The site on this bacterial Fic family protein posed a problem of mixed chemistry: charged helical side chains lay beside leucines, methionines and isoleucines, with a polar loop nearby. A binder had to cover nonpolar surface without leaving buried charges unpaired. The binder here was a nanobody, and all of its structures and binding outcomes were computed rather than measured.

Target sequence: MTGQVTGQVQRLLNVIGNDAYSTKELMEILGLRHRQTFRDNYLLPAMEKGLIEMTIPAKPNSSKQKIRKVKNF

Starting nanobody: QVQLQESGGGLVQPGGSLRLSCAASGFTSSVLAMSWVRQAPGEGREWVSDIVIRFGLTFYADSVKGRFTIARDNVKNTLYLLMDSLKSDDTAVYYCARIDRSDEYIPGSYIYHWGQGTQVTVSS

Predicted complex (target, then binder):
């Protein structure tokens, strides 16, 4: 884990692990019903710190799009 | 100074279409996300759609999925909501919102900027 992150971001990273999930799957696993909560407390802070990335960045809205942790190597 | 201006609302029959626009003025370098939110008479605000700017990811409320499309023109710095198959339940004032980084020294802190809204009325 690099830098300081909130407990919610840490939970997101733990849920993702070494896999990739859609945003819908992540919300389900995290128990979130409100998209603004997911966006503001999980997605945006993790994205801004460079901790997550998309698997298909060229097609942001692909039905196969997933989110994974950034690998720093 | 950020200013948001919605336009494109109006009166339309059920099944019709409208395109809402939200033009921003001022700096845009700190923009994290943009949203459409609506409020029907006598009700609270209902979130409609988001776009996360860096990733280009879009999200929709279940009530509009498949009928509405959020899009952004990066050249004109304009947010759109393309509304198709409109129903009477879509009648509301539609606001755009912009979510910015609030302070470069406090990561994860956000500022919301709101427009003045544009009226959409779906009536036969």

Residues were numbered sequentially along each chain, not by an antibody convention. Each design was compared with its parent, the best sequence up to that point.

## Design 1: positions 54 and 58

Arg54Phe and Thr58Tyr, both in CDR2, gave a predicted loss. In the parent, Arg54 hydrogen-bonded to the backbone of target Met47, and Thr58 to target Asn61. The variant could not be placed reliably, but phenylalanine lacks arginine's donor groups, and tyrosine may have carried its hydroxyl too far out.

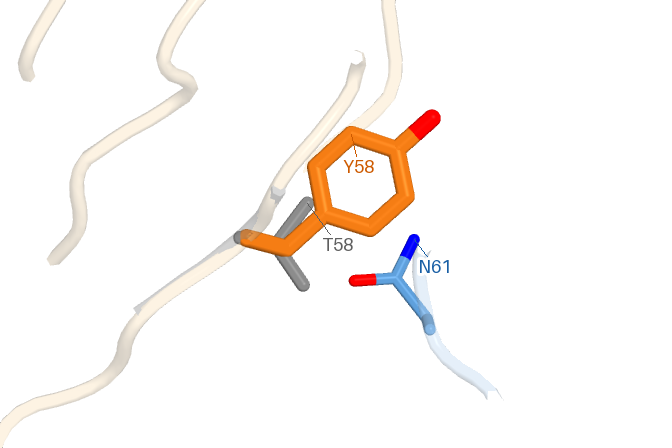
Thr58Tyr overlaid on the parent's pose near target Asn61, with the old side chain gray, the new one orange and the target blue. The close-ups each come from a single predicted structure, whose polar contacts are dashed; a bond that most other predictions lack is treated as absent in the text.

## Design 2: positions 54 and 110

Arg54Trp with Tyr110Ile was expected to hurt badly. Tyr110 in CDR3 had rested against target Asp40 and Leu44 and hydrogen-bonded to the Asp40 backbone. No trustworthy complex emerged, so losing that bond, or the one from Arg54, remained only a possible cause.

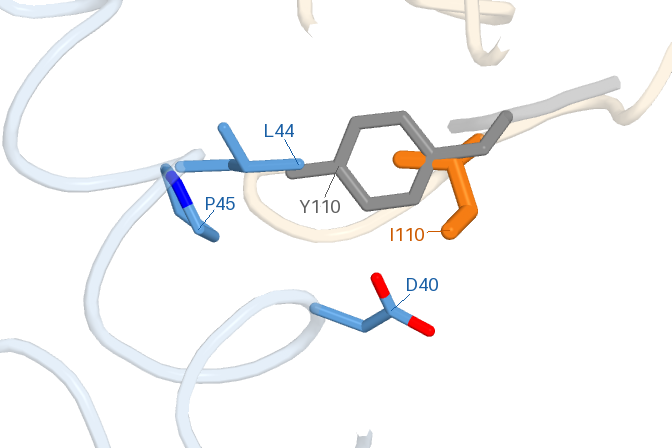
Tyr110Ile beside target Asp40, Leu44 and Pro45.

## Design 3: positions 30, 55 and 105

Ser30Arg, Phe55Trp and Tyr105Asn produced a large predicted gain, and all were carried forward. Binder positions 30 and 105 made no consistent target contact before or after. In CDR2, Phe55 had touched target Met47, Ile52 and Met54, whereas Trp55 also reached Leu43, Glu53 and Ile67. The broader indole probably covered this largely nonpolar patch better, although its effect was not isolated. The gain came despite the loss of Arg54's hydrogen bond and of binder Leu57's packing on target Met54.

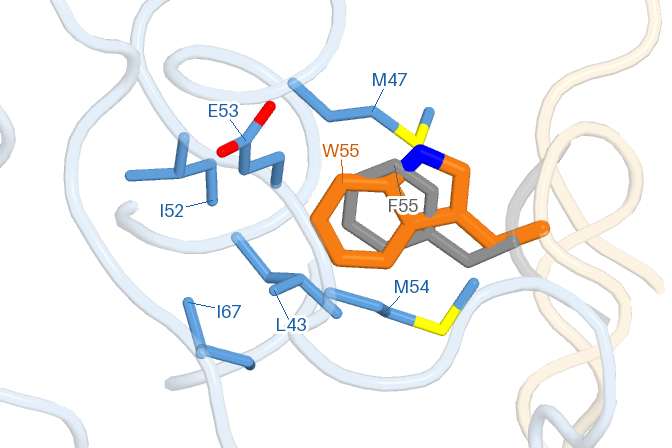
Phe55Trp among target Leu43, Met47, Ile52, Glu53, Met54 and Ile67.

## Design 4: positions 52 and 56

Combining Val52Ile and Gly56Trp led to a predicted loss. The isoleucine added target Arg39 and Leu43 to valine's contacts with Leu44 and Met47, but binder Trp55 and Phe59 both lost Leu43. Trp56 kept the backbone bond to target Asn61, though replacing a flexible glycine may have strained CDR2.

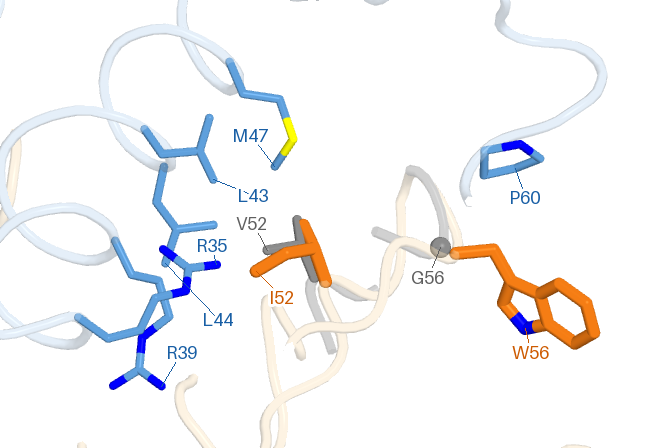
Val52Ile and Gly56Trp near target Arg39, Leu43, Leu44, Met47 and Pro60.

## Design 5: positions 55 and 56

For Trp55Phe with Gly56Phe, the predicted loss was large. The pair shrank the ring on the nonpolar patch and added bulk where glycine had bonded to target Asn61. Either could have mattered, since the variant's placement was uncertain.

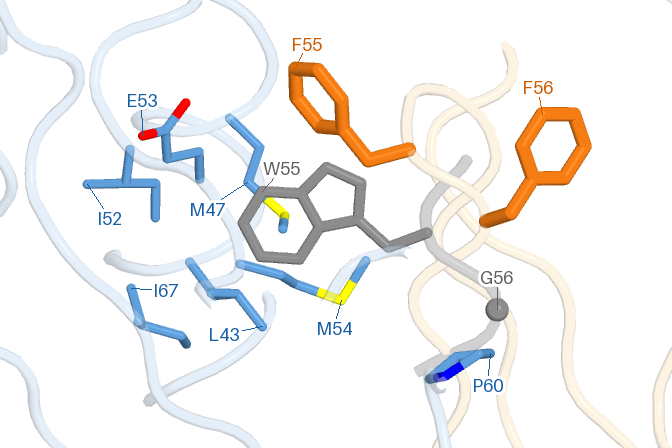
Trp55Phe and Gly56Phe near target Met47, Ile52, Met54 and Pro60.

## Design 6: positions 33 and 110

Ala33His and Tyr110Ile were expected to hurt severely. Ala33 in CDR1 had only grazed target Arg39, and histidine may have been too large there. Isoleucine, meanwhile, removed the ring lying on target Asp40 and Leu44. No dependable structure distinguished these explanations.

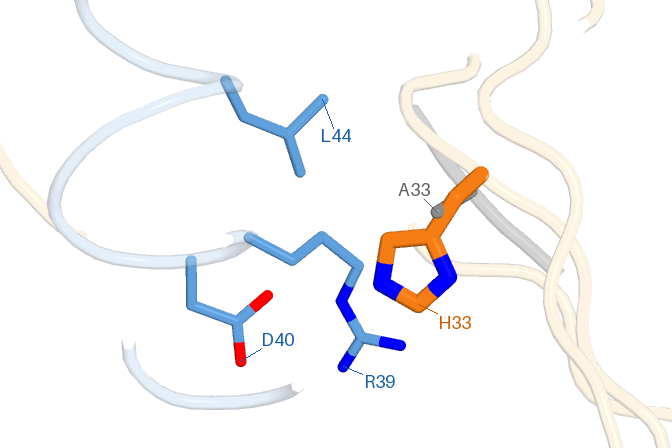
Ala33His beside target Arg39, Asp40 and Leu44.

## Design 7: positions 30 and 55

Arg30Gly with Trp55Phe brought a large predicted loss. Phe55 gave up target Leu43 and Glu53, and binder Val52 left Leu44, although Arg54 and Leu57 of the binder regained their original contacts. Because neither residue at position 30 engaged the target steadily, the smaller ring was the likelier cause.

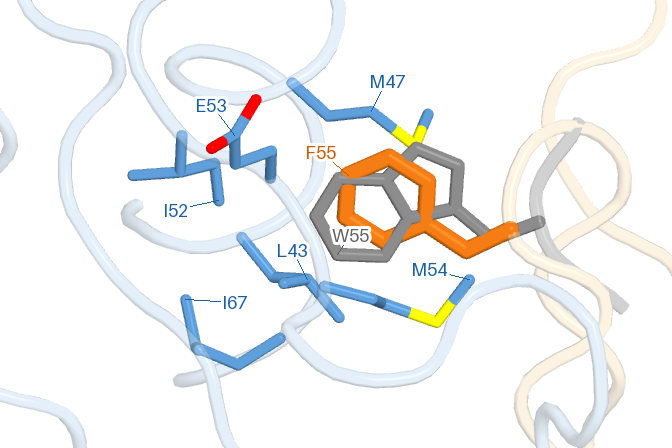
Trp55Phe among target Leu43, Met47, Ile52, Glu53, Met54 and Ile67.

## Design 8: positions 54 and 57

Arg54Glu and Leu57Phe were expected to hurt. Glu54 still lay on target Met47, and Phe57 turned a marginal position into one packed against target Thr23, Met54, Pro60, Gln65 and Ile67. The charge reversal, or Trp55's withdrawal from target Leu43, may have outweighed this added packing.

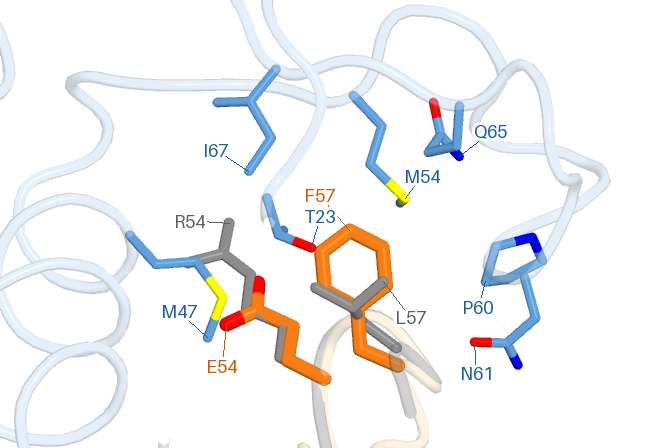
Leu57Phe and Arg54Glu near target Thr23, Met47, Met54, Pro60, Gln65 and Ile67.

## Design 9: positions 50, 56 and 58

Together, Asp50Glu, Gly56Tyr and Thr58Gln gave a large predicted loss. Asp50 had formed salt bridges with target Arg35 and Arg39, while Gly56 and Thr58 held target Asn61. Longer side chains may have upset these distance-sensitive interactions, but no reliable pose was available to show it.

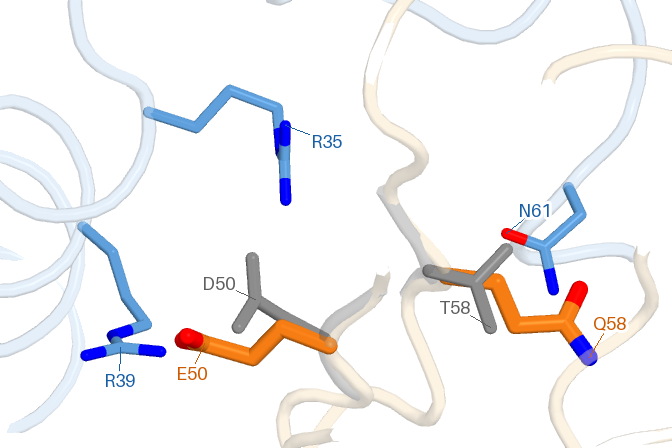
Asp50Glu and Thr58Gln overlaid on the parent's pose, with target Arg35, Arg39 and Asn61.

## Design 10: positions 54, 55 and 58

Arg54Leu, Trp55Phe and Thr58Ile were expected to hurt greatly. Leu54 retained target Met47, but Phe55 lost Leu43 and Ile67. Isoleucine lacked threonine's hydroxyl for bonding to target Asn61, and the backbone bonds from binder positions 56 and 58 also disappeared. Both packing and polar anchoring appeared to suffer.

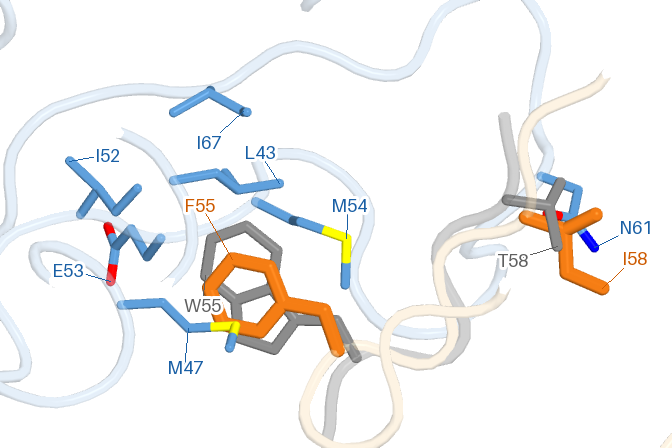
Trp55Phe and Thr58Ile near target Leu43, Met47, Met54, Asn61 and Ile67.

## Design 11: positions 52 and 110

Val52Ile with Tyr110Leu was expected to help, and this design became the parent. Binder Ile52 again spanned target Arg39, Leu43, Leu44 and Met47, while binder Phe59 lost Leu43. Leu110 kept target Asp40 but released Leu44, which binder Ala33 now touched. Isoleucine's extra carbon plausibly improved packing on the helix, suggesting that Gly56Trp had been the liability in design 4.

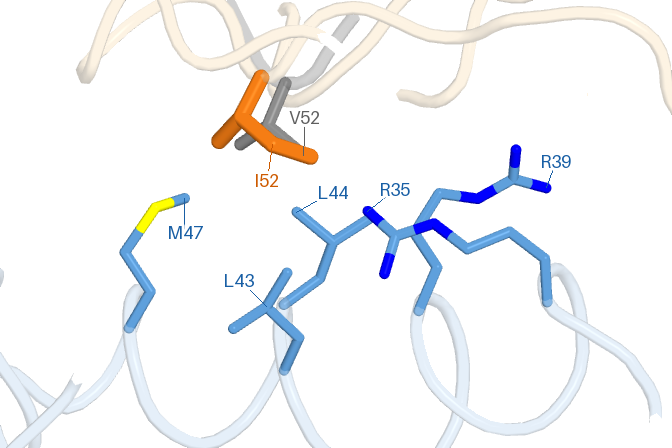
Val52Ile against target Arg35, Arg39, Leu43, Leu44 and Met47.

## Design 12: positions 50 and 101

Asp50Glu and Arg101Ser resulted in a large predicted loss. Glu50 paired with target Arg35 as well as Arg39, but serine could not replace the salt bridge and packing between Arg101 in CDR3 and target Glu48. That broken ion pair was the most evident explanation, although binder Ala33, Ile52 and Pro107 also lost contacts.

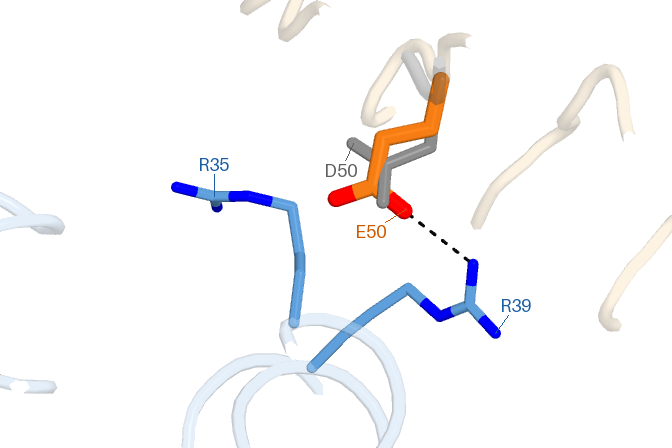
Asp50Glu beside target Arg35 and Arg39.

## Design 13: positions 52 and 55

With Ile52Val and Trp55Phe, a large loss was predicted. Both mutations trimmed side chains that had met around target Met47. Thinner nonpolar coverage was a reasonable inference, though the new contacts could not be established.

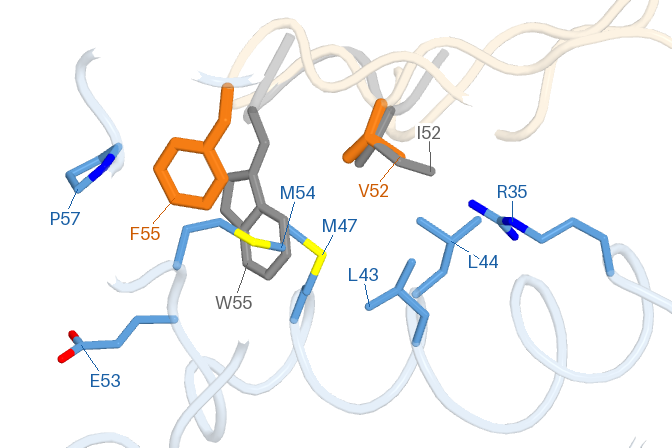
Trp55Phe and Ile52Val near target Leu43, Leu44, Met47 and Met54.

## Design 14: positions 32 and 99

Leu32Asp and Ile99Leu were expected to hurt substantially. Asp32 in CDR1 still touched target Leu44, but placed a carboxylate against a hydrocarbon, probably at a cost in desolvation. In CDR3, the differently branched Leu99 only brushed target Arg39, against which isoleucine had packed.

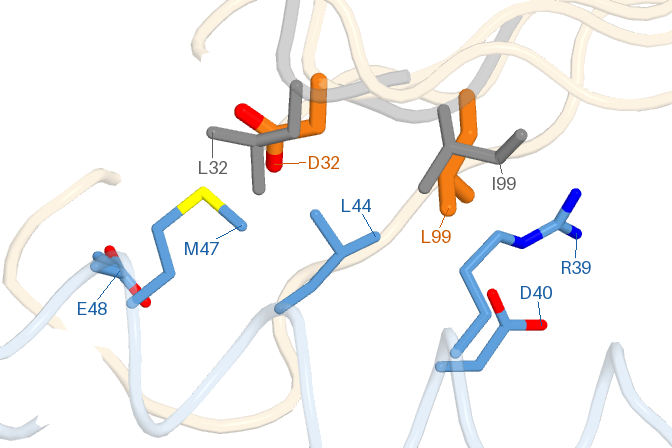
Ile99Leu and Leu32Asp near target Arg39, Asp40, Leu44, Met47 and Glu48.

## Design 15: positions 57 and 112

Leu57Ser paired with Tyr112Asn yielded a predicted loss. Ser57 gained a hydrogen bond to the backbone of target Pro60, while binder Gly56 lost its bond to Asn61. Asparagine was apparently too short to reproduce the hydrogen bonds from Tyr112 in CDR3 to target Arg39 and Asp40.

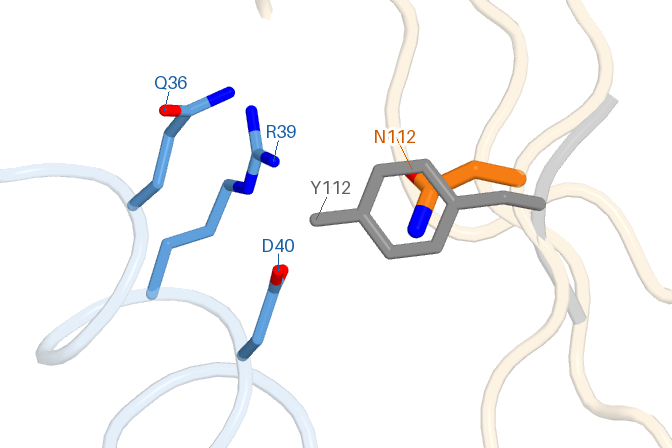
Tyr112Asn beside target Gln36, Arg39 and Asp40.

## Design 16: positions 54 and 59

Arg54Lys and Phe59Ser gave a predicted gain, and both were retained. Lysine preserved the positive charge and the contact with target Met47. Phe59 in CDR2 had leaned on target Thr23 and Arg35, whereas serine hydrogen-bonded to Arg35. A small hydroxyl group may have suited this polar edge better, though the mutations were not tested separately.

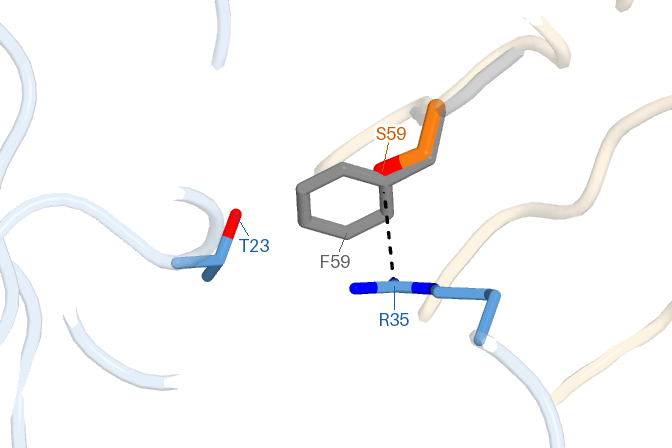
Phe59Ser beside target Thr23 and Arg35.

## Design 17: positions 55 and 110

Trp55Phe with Leu110Tyr was expected to hurt. Tyrosine recovered target Leu44, but Phe55 lost Leu43 and Glu53. Hydrogen bonds from binder Gly56 to target Asn61 and from binder Tyr112 to target Arg39 also vanished. New contacts, including a salt bridge from binder Asp62 to target Lys24, evidently did not compensate.

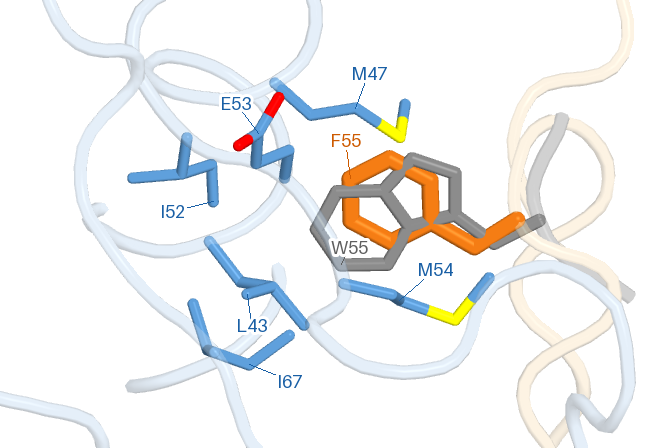
Trp55Phe among target Leu43, Met47, Ile52, Glu53, Met54 and Ile67.

## Design 18: positions 32, 50 and 101

Leu32Ile, Asp50Ser and Arg101Lys incurred a large predicted loss. The mutations at 32 and 101 conserved the chemistry facing target Leu44 and Glu48, whereas serine removed the charge opposite target Arg35 and Arg39. That made Asp50Ser the leading suspect, although the complex could not be modelled with confidence.

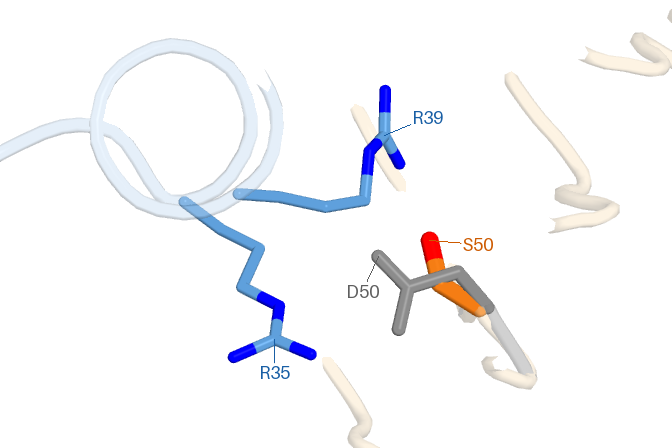
Asp50Ser overlaid on the parent's pose, with target Arg35 and Arg39.

## Design 19: positions 33 and 57

Ala33Leu and Leu57Thr were expected to hurt considerably. Thr57 stayed peripheral, while Leu33 packed against target Arg39 and Leu44, which alanine had scarcely reached. However, binder Ile52 lost target Arg39 and Leu43, and binder Gly56 lost its bond to Asn61, suggesting that the leucine displaced better interactions.

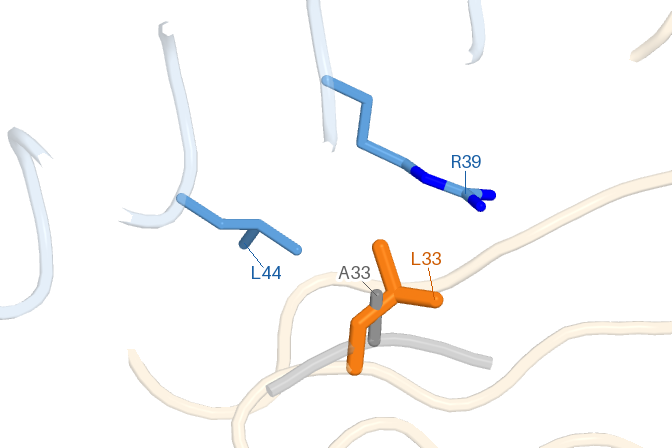
Ala33Leu beside target Arg39 and Leu44.

## What the predictions favored

Design 16 was the best overall, with a confidently modelled interface and a large predicted gain over the start. It carried Ser30Arg, Val52Ile, Arg54Lys, Phe55Trp, Phe59Ser, Tyr105Asn and Tyr110Leu.

Final nanobody: QVQLQESGGGLVQPGGSLRLSCAASGFTSRVLAMSWVRQAPGEGREWVSDIIIKWGLTSYADSVKGRFTIARDNVKNTLYLLMDSLKSDDTAVYYCARIDRSDENIPGSLIYHWGQGTQVTVSS

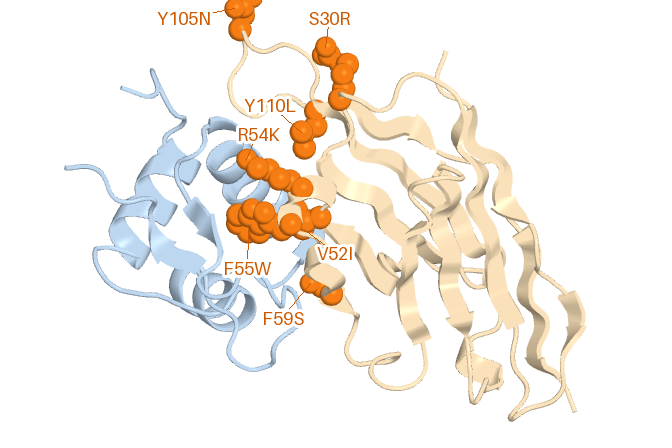
The final complex, with the target pale blue, the binder pale orange and side chains differing from the start as orange spheres.

The predictions favored a nonpolar center, with binder Trp55 on the patch around target Met47 and Met54, binder Ile52 on target Leu43 and Leu44, and binder Leu32 on Leu44. Around it they favored matched polar partners: binder Asp50 for target Arg35 and Arg39, Arg101 for target Glu48, Tyr112 for target Arg39 and Asp40, Ser59 for target Arg35, and Gly56 and Thr58 for target Asn61. Lysine at binder position 54 and leucine at 110 were accommodated.

Predicted losses accompanied every return to Phe55, every enlargement of Ala33 or Gly56, every replacement of Asp50 or Thr58, and every removal of the positive charge at binder position 54. Because mutations always came in groups, these preferences remained inferences. Together they argued against adding bulk for extra contacts at the expense of existing packing, salt bridges and hydrogen bonds.